# Fitting a Minibinder to an ABC Transporter Protein, Swap by Swap

The target is an ABC transporter-related protein from Pyrobaculum, perhaps one domain of it; proteins of this family typically use ATP. The binder is a minibinder of 69 residues. Every structure and every verdict on binding here is computed, and no laboratory measurement of affinity supports them.

Target sequence: MIKAERLEVKLGPLHVVRGVTLEVGDGEVAALVGPNGAGKTSTLRAIMGLYPHGGSVLLDGRDISGLKAYERARLGIGFSPEDGGLFPSLTVKENLLLPMKSLRLPEERLEVVYGLFPMVKELLGRKAYTLSGGQRKIVSLARAILVGRRALLLDEIFEGVSPKFADDIKKAVTDYVKGEGVSLLLAESSTQYIAGFYHRIYKIERGAVLEHQ

Starting binder sequence: MVEIIEKEKYTLIKVEVEGKEFYLIPVDRDFILKNKRIVDEVAKEYGLVGLEPWNAPFAFDGVARKAKR

Predicted complex (target, then binder):
């Protein structure tokens, strides 16, 4: 379970996250939905420890707000950024192994992502810059899963992805999240491609989660 | 092999992948953009090339590798 309580983010003069409270249970998919600039990316980055923040972040009831991003990753919080975040001059295998080796995870964990995305095994020797947009999204998601043993933070993973890749992603993520009891927070600009995929929805606008009834 | 190298203002994680040495700087992207002098000094100190200040996938925004002899 991951929880953010009254999360606050300021980027210079901009107050980009304004008291966001949300939670994601074990095996739960929660969607964070809003227009570009609403604070979705900043919320995910704050939870990951990539942005300084006010408020608190809890993982399984433990307050992790004082931990740096790599320490939160060590606890099993995985992250897929909106642009894929692959190192373009490195191979797919190098992109996957860097976080795993850095966190001292066993190489056998690669079998998890090979099972979820058989395509990844075929791409291992490719330099990341040679990948299509859809392939890049799948590899970025695979990397997030390798780290994300307790929670996953996914930023617009369906943007620019073909319907076929979107279906493959939904199936794989559902199987992983339910099978491992992982908490998934998914940021998207609309619900168009995620209908029936999430268990809970948070609507965000101008840095704040909107009250709903 | 993984080695954590603590500096006063940042942490380096030295890691070997596929016979290559990588140095990871687990910072946000703003640190790299605002502190190019520190990044350049690290590259010189460790003989690094190919530093890519990129939004890292899980917690690292920069990677560099040691130049081969």
């Amino acid at each position: 379970m991951i929880k953010a309580e009254r999360l606050e983010v300021k980027l210079g003069p901009l107050h980009v996250v304004r008291g966001v409270t949300l939670e994601v249970g074990d095996g739960e998919v929660a969607a964070l939905v809003g227009p570009n600039g609403a604070g979705k990316t900043s919320t995910l980055r704050a939870i990951m420890g990539l942005y300084p923040h006010g408020g608190s972040v809890l993982l399984d009831g433990r307050d992790i707000s004082g931990l740096k991003a790599y320490e939160r990753a060590r606890l099993g919080i995985g992250f897929s950024p909106e642009d894929g975040g692959l190192f373009p001059s490195l191979t797919v295998k190098e992109n996957l192994l860097l976080p795993m080796k850095s966190l001292r995870l066993p190489e056998e964990r690669l079998e998890v992502v090979y099972g979820l995305f058989p395509m990844v095994k075929e791409l291992l020797g490719r330099k990341a810059y040679t990948l299509s947009g859809g392939q890049r999204k799948i590899v970025s998601l695979a990397r997030a899963i390798l780290v994300g043993r307790r929670a996953l933070l996914l930023d617009e993973i369906f943007e620019g992805v073909s319907p076929k890749f979107a279906d493959d992603i939904k199936k794989a993520v559902t199987d992983y999240v339910k099978g491992e009891g992982v908490s998934l927070l998914l940021a998207e600009s609309s619900t168009q491609y995620i209908a029936g995929f999430y268990h809970r929805i948070y609507k965000i606008e101008r840095g704040a989660v909107l009250e709903h009834q | 092999m993984v080695e954590i190298i603590e500096k006063e203002k940042y942490t380096l994680i030295k890691v070997e992948v596929e016979g290559k040495e990588f140095y990871l700087i687990p910072v946000d992207r703003d640190f790299i953009l605002k502190n190019k002098r520190i990044v350049d000094e690290v590259a010189k100190e460790y003989g690094l090339v190919g530093l890519e200040p990129w939004n890292a996938p899980f917690a690292f925004d920069g990677v560099a590798r040691k130049a081969k002899r």

## The site

The target offers a mixed surface. One helix carries Lys93, Glu94, Leu97, Leu98 and Lys101, so greasy and charged groups alternate. Nearby lie Tyr70, the loop around Leu50 and Tyr51, and a second loop running from Pro81 to Leu90, with Asp83, Phe87 and Ser89. In the starting model, binder strands 2 and 3 cover the helix, while binder loops reach the rest. Each step below is compared with the running best, which at first is the starting design.

## V2N, E16V, A56W, F60I

What happens when strand 1 swaps Val2 for Asn, strand 2 swaps Glu16 for Val, and the loops take Trp at 56 and Ile at 60?

Result: this is expected to be a weaker binder, and the running best stays. Val2 rested against target Ser102 and Arg104; Asn2 instead hydrogen-bonds to the backbone of Lys101. Val16 merely grazes Lys101, as Glu16 did. Trp56 gains target Phe87 and Leu98, but Ile60 loses Tyr70 and Ser102. Perhaps a polar Asn suits the spot at 2 less well than a greasy side chain, though four swaps share the result.

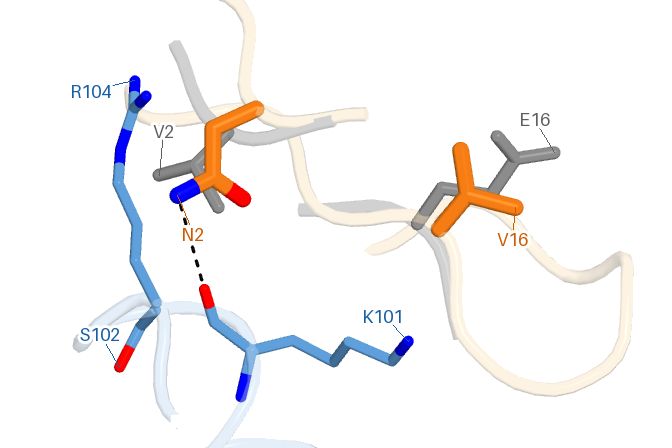
Close-up of V2N and E16V, with the old side chains gray, the new ones orange, and target residues Lys101, Ser102 and Arg104 blue. Only one of the repeated predictions is pictured each time, with dashes for its possible hydrogen bonds; some don't hold up in repeat predictions, and the text doesn't count them.

## E6L, A59W

Can more grease help, with Leu for Glu6 on strand 1 and Trp for the small Ala59 in a loop?

Result: predicted binding is weaker, and neither swap is kept. Glu6 only grazed target Tyr70, and Leu6 loses even that. Ala59 sat against Ala69 and Tyr70; Trp59 keeps Tyr70 and adds Ala73, Pro99, Leu103 and Val147. Elsewhere, binder Glu52 loses Pro88 and Pro57 loses Arg143. More contact at 59 does not bring a better prediction, possibly because Trp is too bulky there.

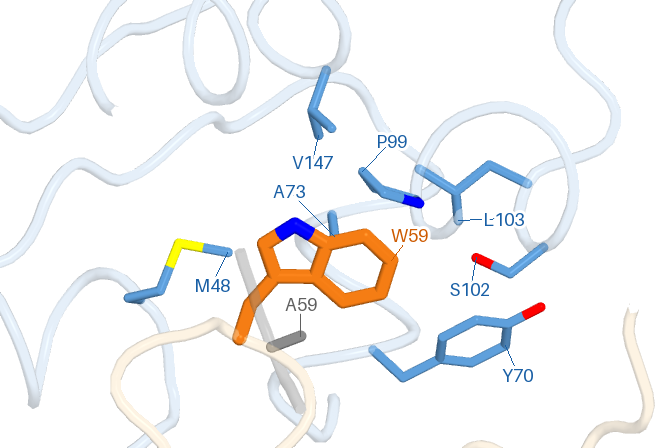
Close-up of A59W with target residues Met48, Tyr70, Ala73, Pro99, Ser102, Leu103 and Val147.

## I4H, V17E

Target Lys101 is positive. Does an acid at position 17 on strand 2 exploit it, alongside His for Ile4 on strand 1?

Result: the modelled interface deteriorates, and the running best is unchanged. Val17 lay against Glu94, Leu97, Leu98 and Lys101. Glu17 forms a salt bridge with Lys101 but gives up the leucines. His4 touches the target as lightly as Ile4 did. A likely reason is that a charge is a poor trade for grease beside two leucines, although I4H came along too.

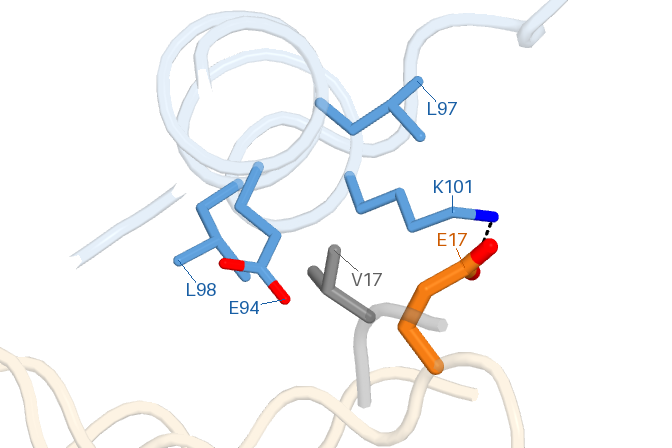
Close-up of V17E with target residues Glu94, Leu97, Leu98 and Lys101.

## R29T, N55Q

Both positions are in loops. Binder Arg29 sits near target Arg45, two like charges, and Asn55 skims Arg45, Pro81, Asp83 and Gly85. Is it better to remove the charge and lengthen the amide?

Result: this pair is predicted to destabilize the complex, and it is dropped. Thr29 escapes the like charge and leans on Tyr51, but Gln55 has no lasting contact. The binder also settles differently: Glu52 loses Pro88 and its hydrogen bond to Ser89, and Val63 loses Phe87. Those losses may outweigh the relief at 29; which swap causes them is unknown.

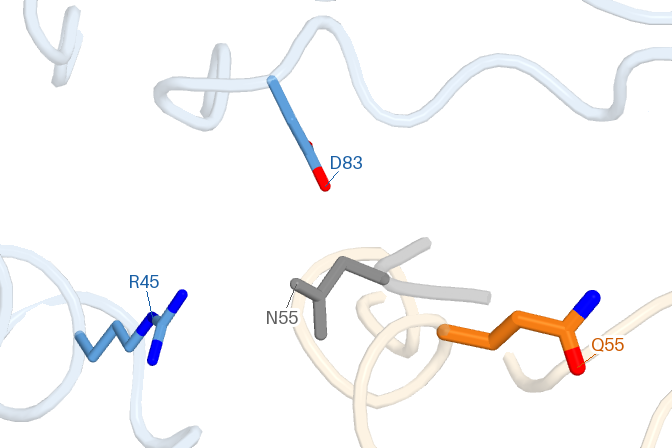
Close-up of N55Q with target residues Arg45 and Asp83.

## E52I, F60R, G62S, V63I

What if loop residue Glu52 becomes greasy and Phe60 becomes charged, with Ser and Ile entering strand 4 at 62 and 63?

Result: the variant is expected to be a weaker binder, so the running best holds. Glu52 touched target Phe87, Pro88 and Ser89, with a hydrogen bond to Ser89; Ile52 holds none of these. Arg60 trades Tyr70 and Ser102 for Gly85 and Phe87, and Ile63 loses Phe87. The pose shifts as well, bringing binder Trp54 to Tyr70, Ser102 and Leu103. One plausible factor is that the side chain of Ile cannot hydrogen-bond to Ser89.

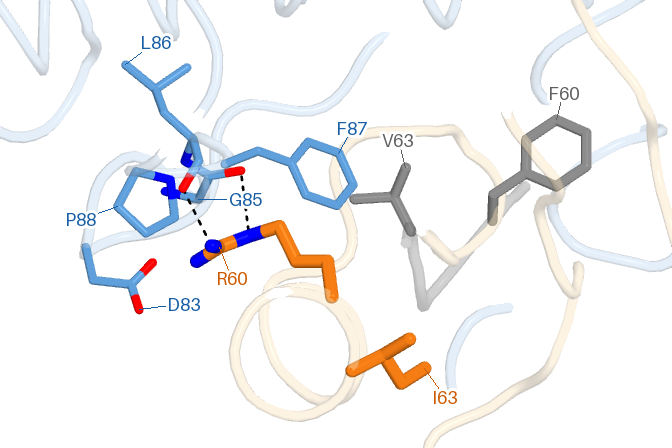
Close-up of F60R and V63I, the old binder laid onto the new pose, with target residues Asp83, Gly85, Leu86, Phe87 and Pro88.

## V2L, D28Y

Does a larger greasy residue at 2 on strand 1, plus an aromatic at loop position 28, add grip?

Result: predicted binding is about the same, so the swaps are not adopted. Leu2 keeps Val2's contacts with target Ser102 and Arg104. Tyr28 lies against Tyr51, where Asp28 only grazed Leu50. Meanwhile Glu52 loses Pro88, Ala59 loses Ala69 and Val63 loses Phe87. Gains and losses may simply cancel.

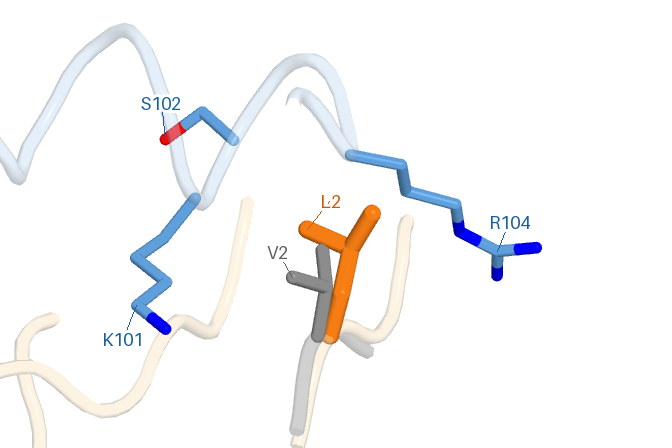
Close-up of V2L with target residues Lys101, Ser102 and Arg104.

## V15I, A56V

Two gentle enlargements: is there room for Ile at 15 on strand 2 and Val at 56 in the loop?

Result: the modelled interface deteriorates, and the running best remains. Ile15 keeps target Lys101 and adds Ser102, while Val56 now meets Phe87, which Ala56 only skimmed. The one listed loss is Val2's contact with Arg104. The contacts do not account for the drop.

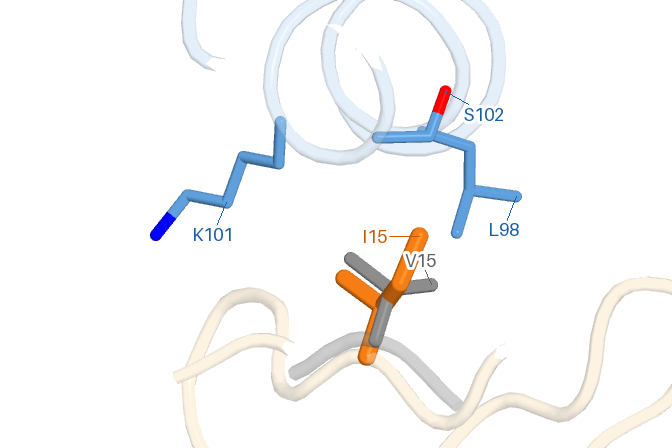
Close-up of V15I with target residues Leu98, Lys101 and Ser102.

## N55R, A59D

Target Asp83 is near binder position 55. Does Arg there help, with Asp replacing Ala59 in the same loop region?

Result: together they are predicted to destabilize the complex, and both are left out. Arg55 touches Asp83 and Gly85 only lightly, with no salt bridge. Asp59 loses Ala59's firm hold on Ala69 and Tyr70, and Phe60 loses Tyr70. A charged side chain may fit poorly beside Ala69 and Tyr70, but the step does not separate the two swaps.

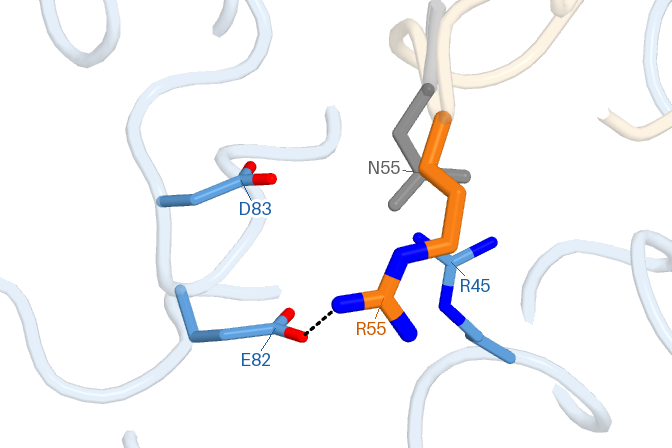
Close-up of N55R with target residues Arg45, Glu82 and Asp83.

## P26Q, F60E

Pro26, on strand 3, rests on target Tyr70; Phe60, in a loop, rests on Tyr70 and Ser102. What if both become polar?

Result: predicted binding is far stronger, and both swaps are carried forward in a new running best. Gln26 moves to Ala69, and Glu60 has no lasting contact. Binder Ile4 gains Tyr70 and Arg29 gains Tyr51, though Glu18 now has the like charge of Glu94 nearby. These contacts do not explain so large a gain, and the two swaps cannot be told apart.

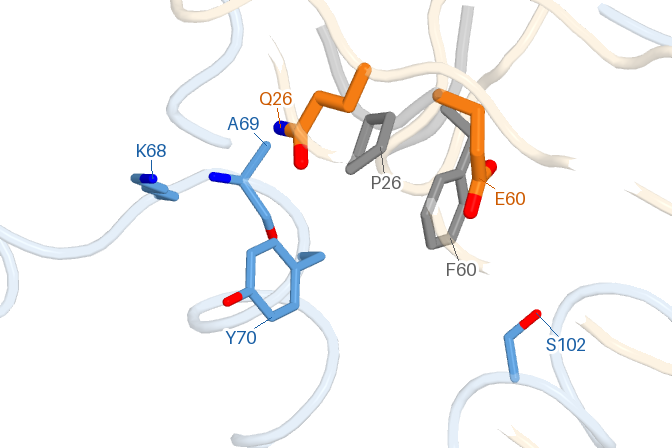
Close-up of P26Q and F60E with target residues Lys68, Ala69, Tyr70 and Ser102.

## I13F, V15Y, E16Y, N55D

Can strand 2 take three aromatics, at 13, 15 and 16, while loop residue Asn55 becomes an acid?

Result: this is expected to be a far weaker binder, and the running best stands. Ile13 had met target Tyr70 and Val15 had met Lys101, but the model gives no trustworthy placement for the variant, so its new contacts cannot be read. Three bulky rings close together may be too much for the strand; that is only an inference.

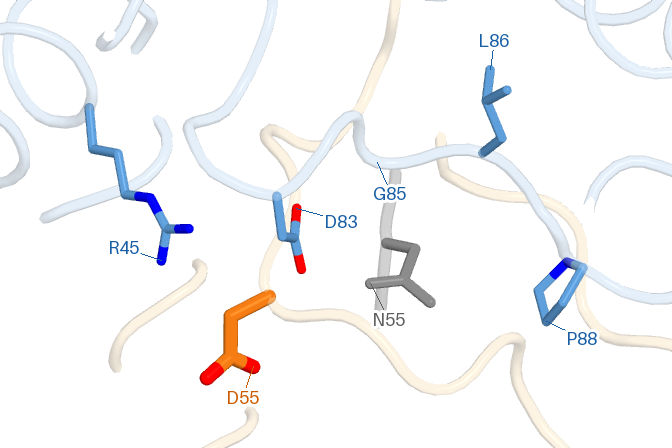
Close-up of N55D, the variant laid onto the earlier design's pose, with target residues Arg45, Asp83, Gly85, Leu86 and Pro88.

## W54F, P57D, D61M, G62V

In the running best, loop residue Trp54 only skims target Arg45 and Leu50. Would a smaller ring do more, with Asp at 57 and greasy Met and Val at 61 and 62 on strand 4?

Result: the modelled interface improves, and all four swaps join the running best. Phe54 settles against Phe79, Pro81, Gly85, Phe87 and Arg143. Asp57 gives up Pro57's contact with Arg143, Met61 only grazes Phe87, and Val62 touches nothing firmly. Phe may simply fit better than the larger Trp, but the credit is shared.

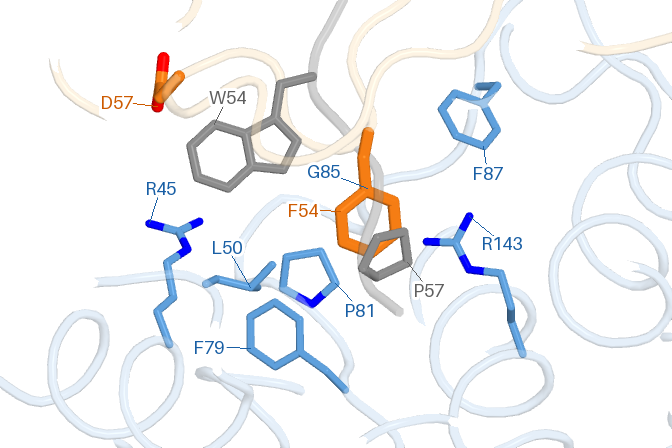
Close-up of W54F and P57D with target residues Arg45, Leu50, Phe79, Pro81, Gly85, Phe87 and Arg143.

## I32K, R65Y

Loop residue Ile32 lies against target Tyr51, and Arg65 reaches nothing. What do Lys and Tyr do there?

Result: no real change in predicted binding, so the running best is kept. Lys32 still lies against Tyr51, and Tyr65 lightly meets Ser89 and Leu90. Leu33 loses Leu11 and Phe54 loses Phe79. Lys32 keeping its neighbor may be why little changes.

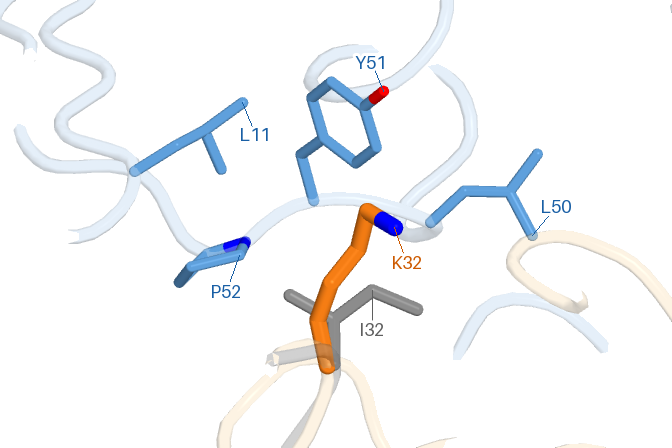
Close-up of I32K with target residues Leu11, Leu50, Tyr51 and Pro52.

## F58S, E60Q

Both are loop positions. Phe58 rests on target Tyr51, and Glu60 now has a salt bridge with Arg45. What if both become small or neutral polar residues?

Result: the pair is predicted to stabilize the complex, and it enters the running best. Ser58 loses Tyr51. Gln60 gives up the salt bridge but stays against Leu50 and hydrogen-bonds to its backbone. That bond may help, yet the contacts alone do not show why the trade pays.

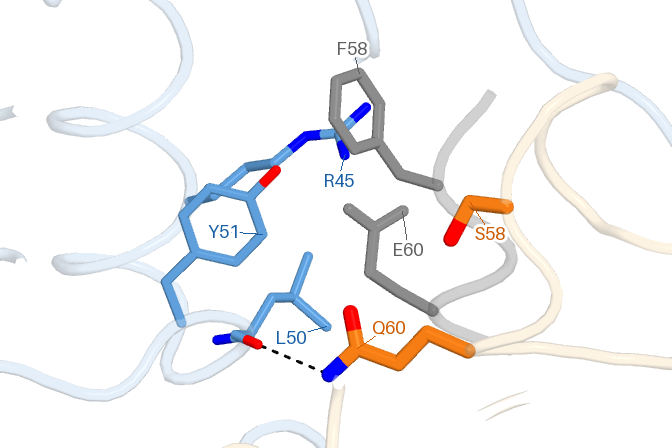
Close-up of E60Q and F58S with target residues Arg45, Leu50 and Tyr51.

## V15I, R29L, L33K, E52Q

How much depends on the charges of loop residues Arg29 and Glu52, when Ile15 and Lys33 arrive too?

Result: predicted binding is far weaker, and the running best stays. Arg29 touched target Gly49, Tyr51 and Pro52 and hydrogen-bonded to the backbone of Ser65; Leu29 keeps greasy contact but not that bond. Gln52 loses Glu52's hydrogen bonds to Ser89. Ile15 adds Leu98 and Ser102, while Lys33 reaches nothing. Losing polar links at 29 and 52 is a reasonable suspect.

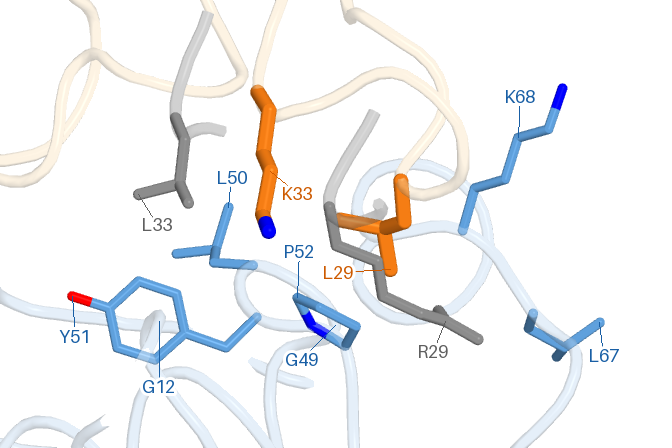
Close-up of R29L and L33K with target residues Gly12, Gly49, Leu50, Tyr51, Pro52, Leu67 and Lys68.

## R29Q, R37D, N55K, Q60F

Does a neutral Gln suffice at loop position 29, with Asp on helix 1 at 37, Lys at 55 and an aromatic back at 60?

Result: the modelled interface deteriorates badly, and none of the four is kept. Gln29 retains only target Tyr51. Lys55 gains salt bridges with Glu82 and Asp83 but sits near the like charge of Arg45. Phe60 swaps Leu50 and its backbone hydrogen bond for Arg45. Position 37 touches nothing before or after. The lost hydrogen bonds at 29 and 60 may matter, but no single swap is isolated.

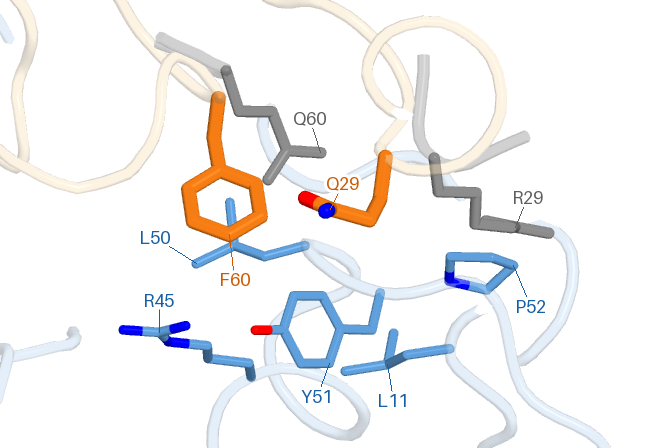
Close-up of R29Q and Q60F, the old binder laid onto the new pose, with target residues Leu11, Arg45, Leu50, Tyr51 and Pro52.

## The overall best

The design that emerges from F58S and E60Q is the overall best, predicted to bind far more strongly than the start. It differs by P26Q, W54F, P57D, F58S, F60Q, D61M and G62V.

Final binder sequence: MVEIIEKEKYTLIKVEVEGKEFYLIQVDRDFILKNKRIVDEVAKEYGLVGLEPFNADSAQMVVARKAKR

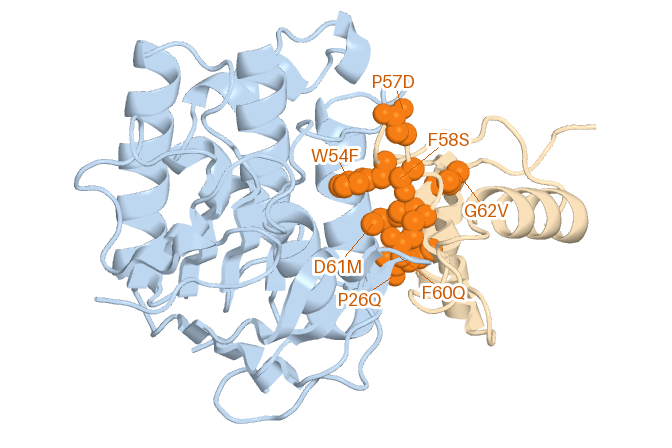
The whole final complex, target pale blue and binder pale orange, with side chains that differ from the start as orange spheres.

## What this target wants from a binder

The predictions favor a greasy strand face against the helix: binder Val17, Phe22 and Leu24 cover target Leu90, Leu97 and Leu98. Glu18 and Lys20 flank it, paired with Lys93 and Glu94. Only Val17 of these five was tested, and the acid there lost.

In the loops, they favor Arg at 29, reaching Tyr51 and the backbone of Ser65, and Glu at 52, bonded to Ser89. Every step that changed either one lost. Asn at 55, by Pro81 and Asp83, also outlasted Gln, Arg, Asp and Lys. Phe at 54 suits the pocket of Pro81, Phe87 and Arg143. Polar residues look best at 26 and 60, where Gln can hydrogen-bond to the backbones of Tyr70 and Leu50; Ile, Arg and Phe at 60 all came in losing steps.

What to avoid, on this evidence, is bulk at 15 and 59, charge at 59, and any trade of an established polar link for grease. Nearly all these lessons come from swaps made together, so each is a lead to test alone.